# Designing a nanobody against exodeoxyribonuclease III

The target is exodeoxyribonuclease III, a DNA repair enzyme, or possibly one domain of it. Its binding site spans helical residues, a strand and neighboring loops, and the binder is a 117-residue nanobody.

Target sequence: MDARLERAQATGENLLITGDVNIAHTNHDIKNWKGNLKKAGFLPAERDYLDRWITHGEWVDVHRRLVPEGPGPYTWWSQRGQAFDNDAGWRIDYHLATSRVADAALTVQVGRAESYAERWSDHAPVIVDYEV

Starting nanobody: QVQLQESGGGLVQPGGSLRLSCAASGSISSDYHRGWYRQAPGKQRELVAAISGRGSTGYADSVKGRFTISRDNAKNTVYLQMNSLKPEDTAVYYCTAWRLSLYETYWGQGTQVTVSS

Predicted structure:
């Protein structure tokens, strides 16, 4: 992944990468961030990896840029306790886009189920409308 | 300096209509997306409608078919026509202008829309 991200930045390619990165980027991306500072998915090294490409690079986190203030919206909730009902989740599913692709994004939504019983997955999809 | 100013908010009965306006002062490229966000009490701010510099539009599912965004580039103004209003549309509505590849997002101060009997 690193070499692909570097090549896209250097060449100016139009790319969109979507899916479960399995990392909450900032404190706004995880409800219980203080309690998870040493947990996989929120480790400093993992967050620094995303910082390299998003904060210090040219890749755009489309979801966060369209919803710039937290907390959330989250895309994953543990099945333990009442995490889903209490919205104690993580934002770990992304749309990462190069500049021209990012500027084609219009809207974003997270397809959160209305209740725990209606869930098809412990993840909710990130849905972005892009103009062509 | 770009400044965005909303107008047209107010109190309206369910089923009613309102038209919000957002005038921009200062220079802002026509390439910028314009849009409307809303924030209901106790809720997170959500994107409601967006319109690109080329006129493509997008809407949140909760407002599709009821809300229409438009822009008048000559007046540097964006509109949100809100029809068939529901109590759940009650929120402060913020207009915005942005371009995601740049770190430039502009916000208005917000206008209250209240849908109540």
């Amino acid at each position: 992944m690193d070499a692909r991200l570097e090549r896209a930045q250097a060449t100016g390619e139009n790319l969109l990468i979507t899916g479960d990165v399995n990392i909450a980027h900032t404190n706004h991306d995880i409800k219980n961030w203080k309690g998870n500072l040493k947990k996989a998915g929120f480790l400093p090294a993992e967050r620094d990896y995303l910082d390299r490409w998003i904060t210090h690079g040219e890749w755009v986190d489309v979801h966060r840029r369209l919803v710039p203030e937290g907390p959330g919206p989250y895309t994953w909730w543990s099945q333990r306790g009442q995490a889903f009902d209490n919205d104690a989740g993580w934002r770990i599913d992304y749309h990462l886009a190069t500049s021209r692709v990012a500027d084609a994004a219009l809207t974003v939504q997270v397809g959160r189920a209305e209740s725990y019983a209606e869930r098809w997955s412990d993840h909710a999809p990130v849905i972005v409308d892009y103009e062509v | 300096q770009v400044q965005l100013q909303e107008s047209g908010g107010g109190l309206v009965q369910p089923g009613g209509s309102l038209r919000l306006s957002c005038a921009a002062s200062g220079s802002i490229s026509s390439d910028y997306h314009r849009g409307w966000y809303r924030q209901a009490p106790g809720k997170q701010r959500e994107l409601v409608a967006a319109i690109s510099g080329r006129g493509s539009t997008g809407y949140a599912d909760s407002v599709k078919g009821r809300f229409t965004i438009s822009r008048d580039n000559a007046k540097n103004t964006v509109y949100l026509q809100m029809n068939s209003l529901k109590p759940e549309d009650t929120a402060v509505y913020y207009c915005t202008a942005w371009r995601l590849s740049l770190y430039e997002t502009y916000w208005g101060q917000g206008t209250q829309v209240t849908v109540s009997s």

The site includes the target's Arg65, Leu66 and Asp103 in helices, Leu106 and Thr107 on a strand, and Glu131 near the chain's end. Numbering is sequential along each chain, not an antibody scheme. All structures and binding effects here are computed, not measured. Each step modifies the reference, meaning the best design so far, and is judged against it.

## G58R/S101N

The binder's Gly58, in CDR2, grazes the target's Leu106 and Thr107. Its Ser101, in CDR3, rests on target Ser99 and hydrogen-bonds to Asp103. Should G58R/S101N be a priority to make?

No, predicted binding falls sharply, and the reference stays. No reliable pose emerges. Both replacements enlarge small residues, so crowding is plausible at either position.

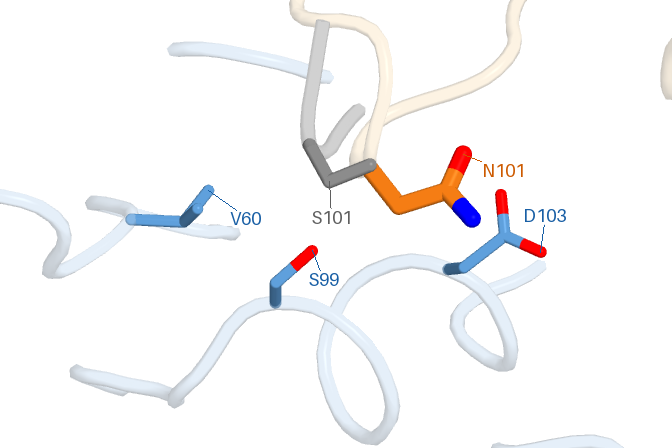
S101N near target Val60, Ser99 and Asp103, with the old side chain gray, the new one orange and target residues blue. Only one of the repeated predictions is pictured each time, with dashes for its possible hydrogen bonds; the text goes by what most predictions agree on, which may be fewer bonds.

## Y59N/L100E

The binder's Tyr59, in CDR2, brushes target Thr107. Its Leu100, in CDR3, lies against target Arg65, Leu66 and Ala102, with backbone hydrogen bonds to Arg65 and Asp103. What is the verdict on Y59N/L100E?

Very unfavorable: modelled binding is much weaker, and the pair is dropped. The complex cannot be placed with confidence. Putting a charge in leucine's largely nonpolar niche may be costly, though that effect is not isolated.

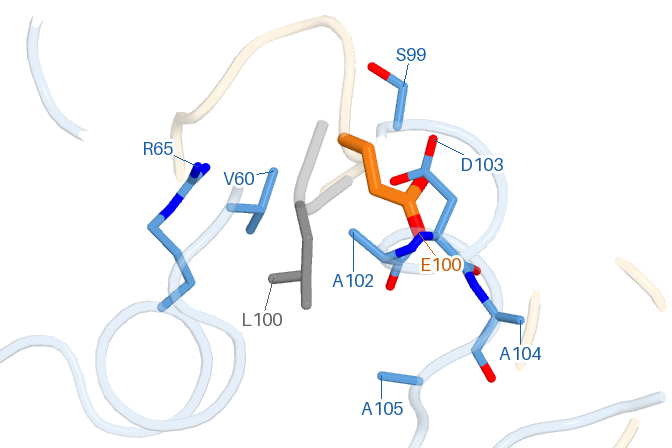
L100E laid onto the earlier design's pose, near target Arg65, Ala102 and Asp103.

## S56T/L100V

The binder's Ser56, in CDR2, touches and hydrogen-bonds to target Glu131, while Leu100 sits against target Arg65, Leu66 and Ala102. Is S56T/L100V a weaker or stronger partner?

Weaker, the prediction suggests, so the reference holds. Thr56 keeps the hydrogen bond and also reaches target Leu106. Val100 retains leucine's neighbors but loses the backbone bond to Arg65. The shorter, branched side chain may seat the loop less well.

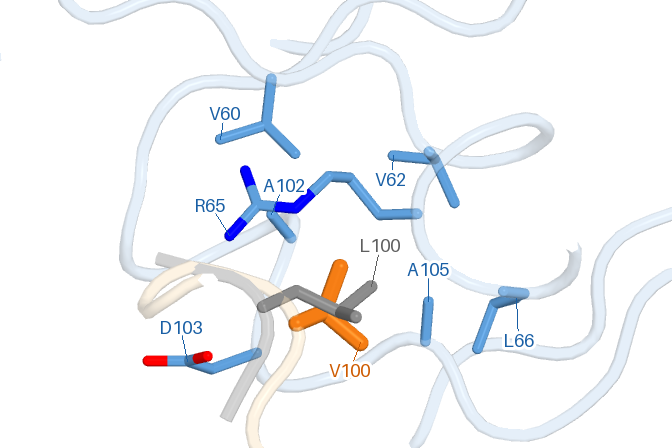
L100V among target residues including Arg65, Leu66 and Ala102.

## S52T/R54N

In the binder's CDR2, Ser52 hydrogen-bonds to target Glu131. Arg54 forms a salt bridge with that glutamate and bonds to the backbone of Val132. Should we expect S52T/R54N to improve the binder?

No, expect a steep decline; neither replacement is kept. There is no trustworthy pose to inspect. Asparagine lacks arginine's charge and reach, a plausible cause, although threonine's extra methyl could also interfere.

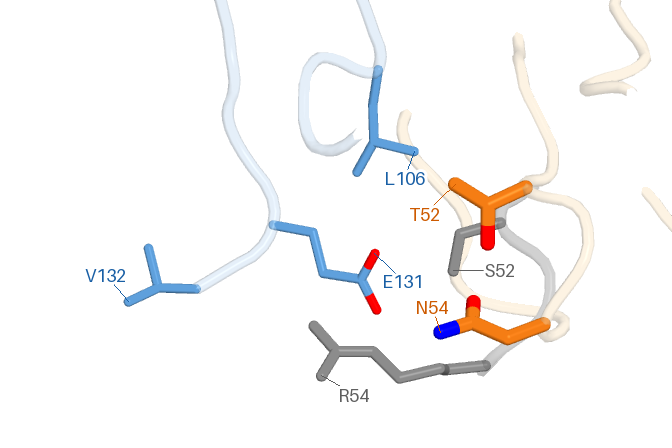
S52T/R54N beside target Leu106, Glu131 and Val132.

## S101E/Y103H

The binder's Ser101 bonds to target Asp103 through both side chain and backbone, and its Tyr103, in CDR3, leans on target Arg65. Does S101E/Y103H deserve priority?

No, computed binding falls, and the reference stands. Glu101 gains a salt bridge to target Arg100 but keeps only the backbone bond to Asp103. His103 leaves Arg65 and bonds to target Glu58. Elsewhere, the binder's His33 and Leu100 lose bonds to target Ala105 and Arg65, respectively. The new contacts apparently do not repay this rearrangement.

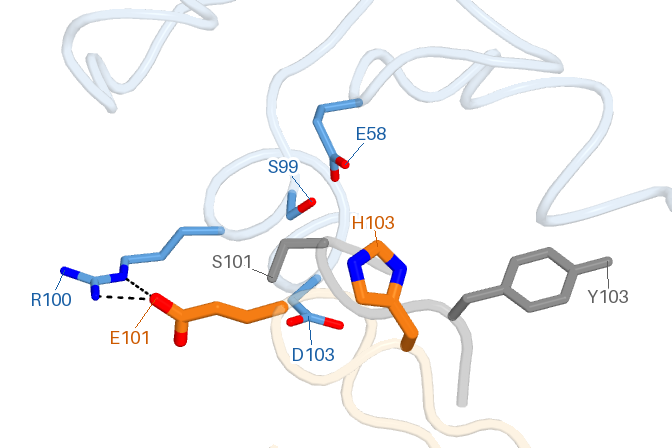
S101E/Y103H near target Glu58, Arg100 and Asp103, with the old binder laid onto the new pose.

## Y59H/Y103K

The binder's Tyr59 skims target Thr107, and its Tyr103 rests against target Arg65. What is the binding verdict on Y59H/Y103K?

Indifferent: no real change is predicted, so the reference is retained. His59 only brushes target Thr107 and Asp129, while Lys103 still lies against Arg65. Neither tyrosine seems essential.

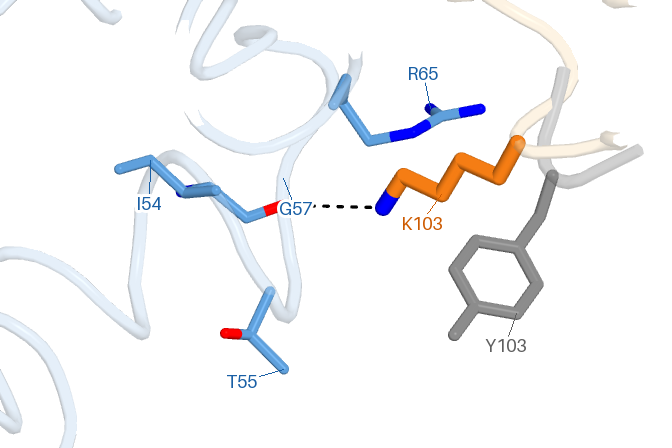
Y103K with target Ile54, Thr55, Gly57 and Arg65.

## G58E/S101T

The binder's Gly58 lies just within reach of target Leu106 and Thr107, and Ser101 bonds to target Asp103. Does G58E/S101T make a weaker or stronger partner?

Far weaker, by prediction, and it is discarded. No dependable pose is found. Threonine preserves the hydroxyl but adds a branch, while glutamate brings bulk and charge near target Asp129. Either could be responsible.

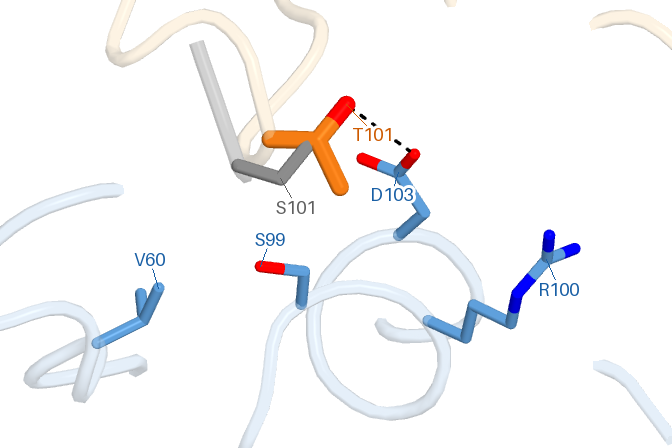
S101T near target Ser99, Arg100 and Asp103.

## H33N/T57A

The binder's His33, in CDR1, bonds to the backbone of target Asp103 and Ala105 and presses against Leu106. Its Thr57, in CDR2, hardly meets Leu106. Would H33N/T57A be expected to help?

No meaningful change is expected, and the reference remains. Asn33 preserves the hydrogen bonds without the Leu106 contact, and Ala57 stays marginal. The binder's Gln44 adds a bond to the backbone of target Gly70. At position 33, hydrogen bonding may matter more than the ring.

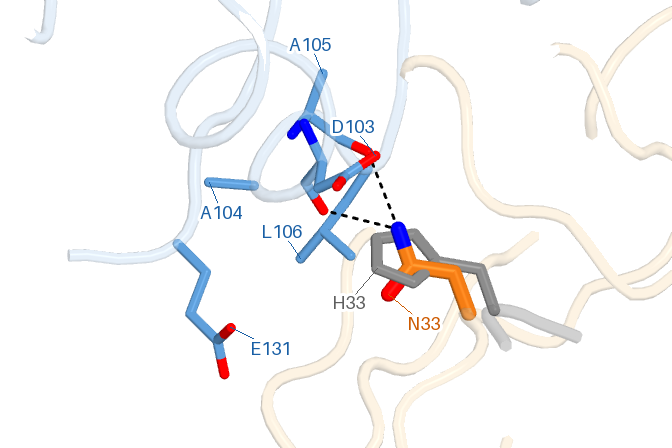
H33N beside target Asp103, Ala105 and Leu106.

## Y59S/R99N

The binder's Tyr59 makes glancing contact with target Thr107. Its Arg99, in CDR3, lies against target Asp103 and forms a salt bridge with it. Is Y59S/R99N worth prioritizing?

No, predicted binding drops, so it is set aside. Ser59 remains peripheral, and Asn99 scarcely reaches Asp103. The binder's Leu100 also loses its bond to Asp103, and Ser101 its contact with target Ser99. Losing the positive charge probably loosens this stretch of CDR3.

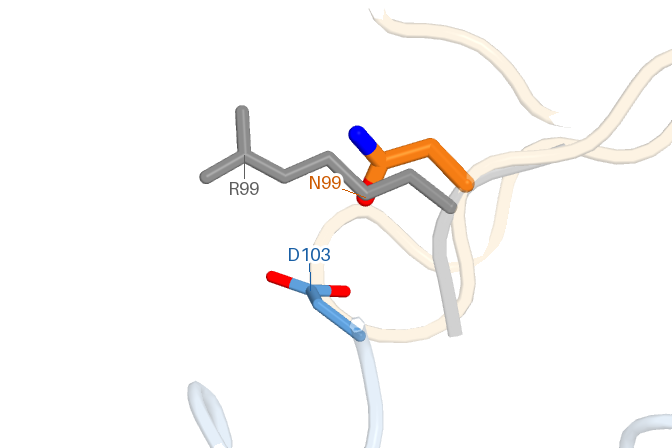
R99N next to target Asp103.

## S56L/S101N

The binder's Ser56 and Ser101 hydrogen-bond to target Glu131 and Asp103, respectively. What is the verdict on S56L/S101N?

Strongly unfavorable: much weaker binding is predicted, and the reference is unchanged. The pose is too uncertain to read. Each acid loses a small hydroxyl partner, and leucine's side chain cannot hydrogen-bond at all, but the blame cannot be divided.

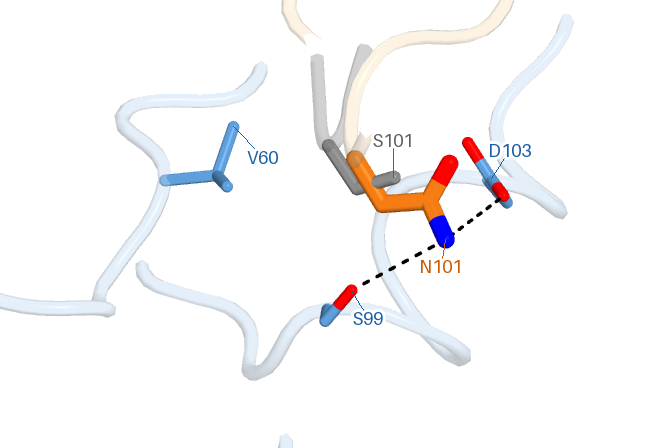
S101N with target Val60, Ser99 and Asp103.

## Y103N

The binder's Tyr103 leans on target Arg65 without a hydrogen bond. Is the Y103N variant a weaker or stronger partner?

Stronger, it appears from the model, and it becomes the reference. Asn103 keeps the contact and adds a hydrogen bond to Arg65. Its compact amide probably offers a well-placed acceptor, making a bond that tyrosine, histidine and lysine do not make here.

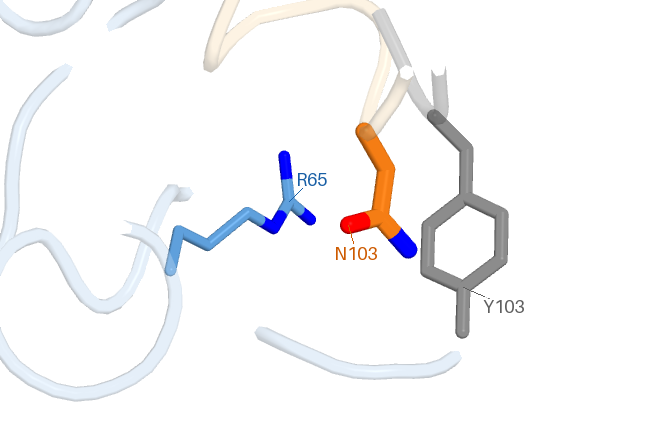
Y103N beside target Arg65.

## S52R/S56Y

The binder's Ser52 and Ser56 both hydrogen-bond to target Glu131. If we introduce S52R/S56Y, should we expect improvement?

No, expect a large decline; the reference keeps both serines. Arg52 forms a salt bridge with Glu131 and reaches the backbone of target Asp103. Tyr56 lies against Glu131 and bonds to the backbone of Val132. However, the binder's Arg54 loses its bonds to Glu131 and Val132. The bulky newcomers seem to displace a better arrangement.

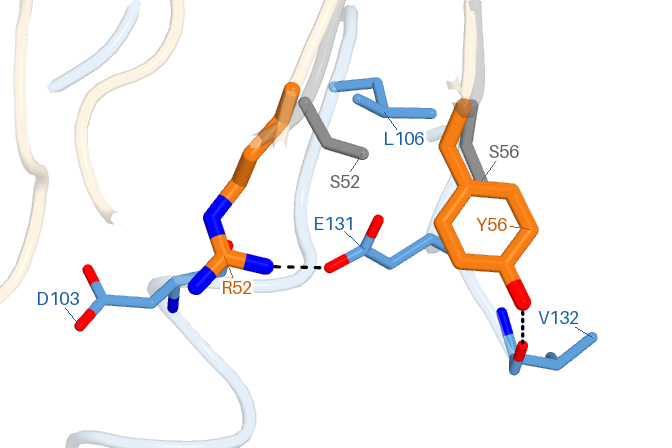
S52R/S56Y among target Asp103, Leu106, Glu131 and Val132.

## G58A

The binder's Gly58 only grazes target Leu106 and Thr107. Should G58A be high on the list to make?

No, modelled binding falls, and glycine stays. Ala58 sits against target Leu106, Thr107 and Asp129, so the added contact does not explain the loss. Tight space or a need for glycine's backbone flexibility would fit both this result and the declines involving arginine and glutamate here.

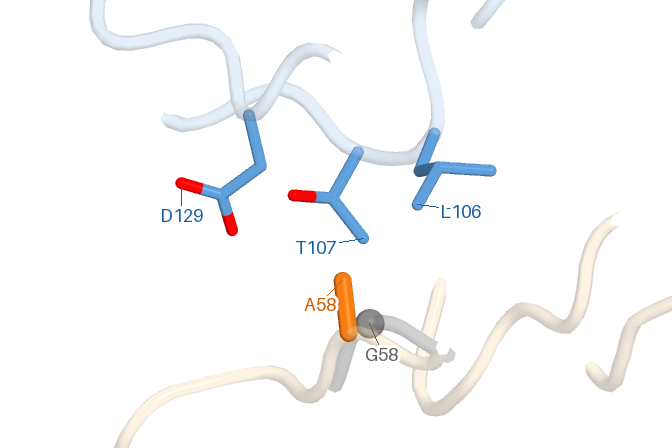
G58A against target Leu106, Thr107 and Asp129.

## S101L

The binder's Ser101 touches target Ser99 and bonds to Asp103 through its hydroxyl and backbone. What is the verdict on S101L?

Unfavorable: predicted binding weakens, and serine is retained. Leu101 contacts target Ser99, Arg100 and Asp103 but lacks the hydroxyl bond. Neighboring Leu100 of the binder loses its Arg65 bond and Leu66 contact, and His33 loses its bond to target Ala105. Since variants with asparagine, glutamate and threonine also decline, serine's small size and hydroxyl probably both matter.

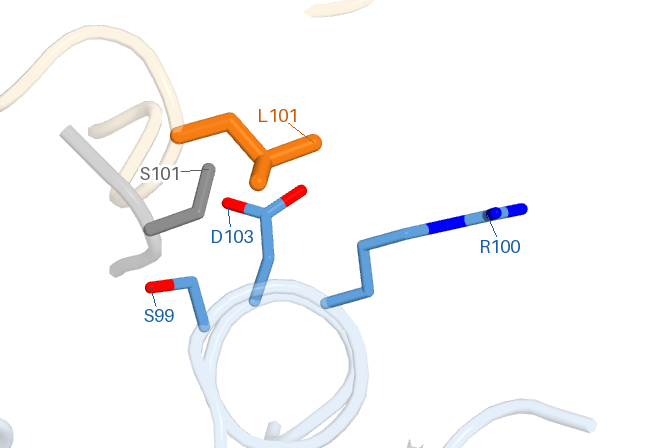
S101L near target Ser99, Arg100 and Asp103, with the old binder laid onto the new pose.

## W98F/R99K

In the binder's CDR3, Trp98 rests on target Leu66, and Arg99 forms a salt bridge with target Asp103. Is W98F/R99K a weaker or stronger partner?

Stronger, according to the prediction, and both replacements join Y103N in the reference. Phe98 still covers Leu66, while Lys99 keeps the salt bridge and fits closely against Asp103. The slimmer side chains may sit better, but the contacts change little and neither replacement can be credited alone.

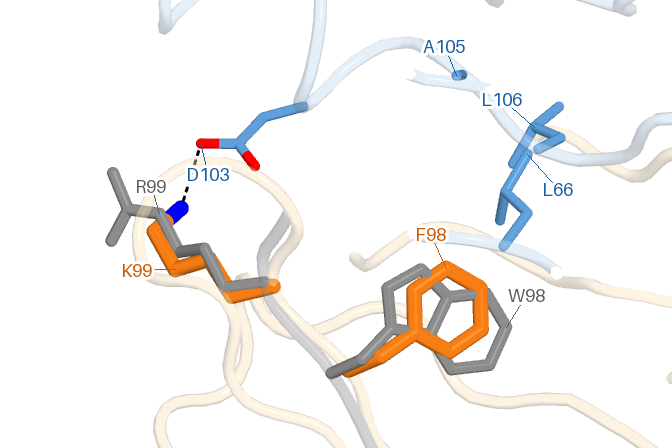
W98F/R99K with target Leu66, Asp103, Ala105 and Leu106.

## Y59K/L102V

The binder's Tyr59 now brushes target Thr107, Gln109 and Asp129, and its Leu102, in CDR3, skims target Arg65. Should we expect Y59K/L102V to improve binding?

No, expect about the same, so the pair is not adopted. Lys59 keeps the same faint contacts, and Val102 has no consistent contact with the target. Both positions appear peripheral.

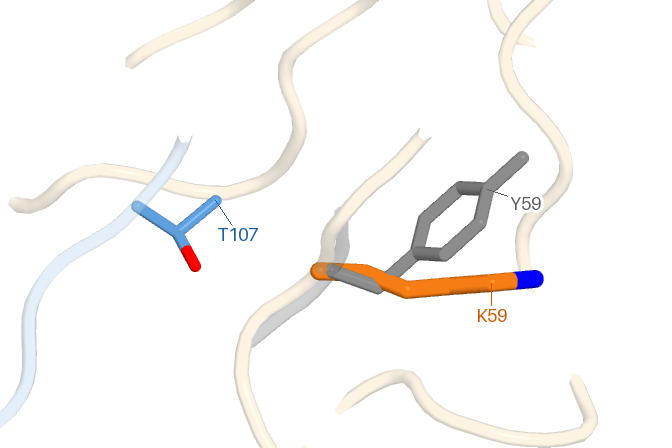
Y59K near target Thr107.

## What this target wants from a binder

The best design carries W98F/R99K/Y103N. It is predicted to bind better than the starting nanobody, with moderate confidence in its interface.

Final nanobody: QVQLQESGGGLVQPGGSLRLSCAASGSISSDYHRGWYRQAPGKQRELVAAISGRGSTGYADSVKGRFTISRDNAKNTVYLQMNSLKPEDTAVYYCTAFKLSLNETYWGQGTQVTVSS

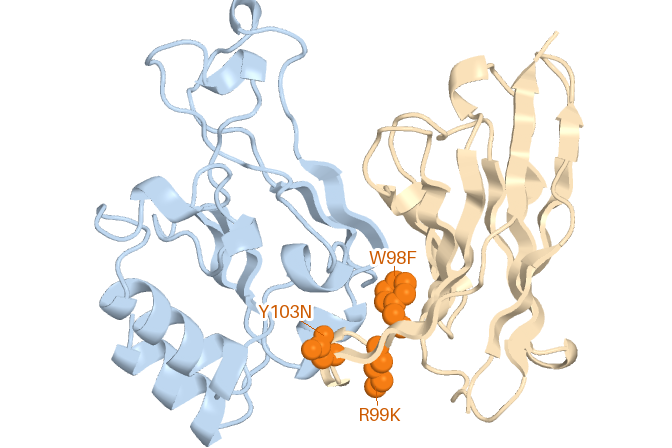
The whole final complex, with the target pale blue, the binder pale orange and the side chains that differ from the start as orange spheres.

In CDR3, the predictions favor an aromatic residue at 98 over target Leu66, a positive charge at 99 and a serine at 101 for target Asp103, leucine at 100 against target Arg65, Leu66 and Ala102, and asparagine at 103 to bond with Arg65. In CDR2, they favor keeping Ser52, Arg54 and Ser56 around target Glu131, with glycine at 58. Binder position 33 suits a hydrogen-bonding side chain, histidine or asparagine, facing the backbone of target Asp103 and Ala105.

The binder's framework adds modelled support that these steps leave untested: Tyr37, Gln44 and Arg45 engage the target's stretch from Leu66 to Pro71, while Leu47 and Asp61 meet its Thr107 and Gln109. Binder positions 57, 59 and 102 look tolerant.

The predictions argue most directly against enlarging the binder's Gly58 or Ser101. Paired replacements also caution against shortening or charging Leu100, neutralizing position 54 or 99, and crowding target Glu131. Extra contacts can come with weaker predicted binding, especially when existing bonds are lost.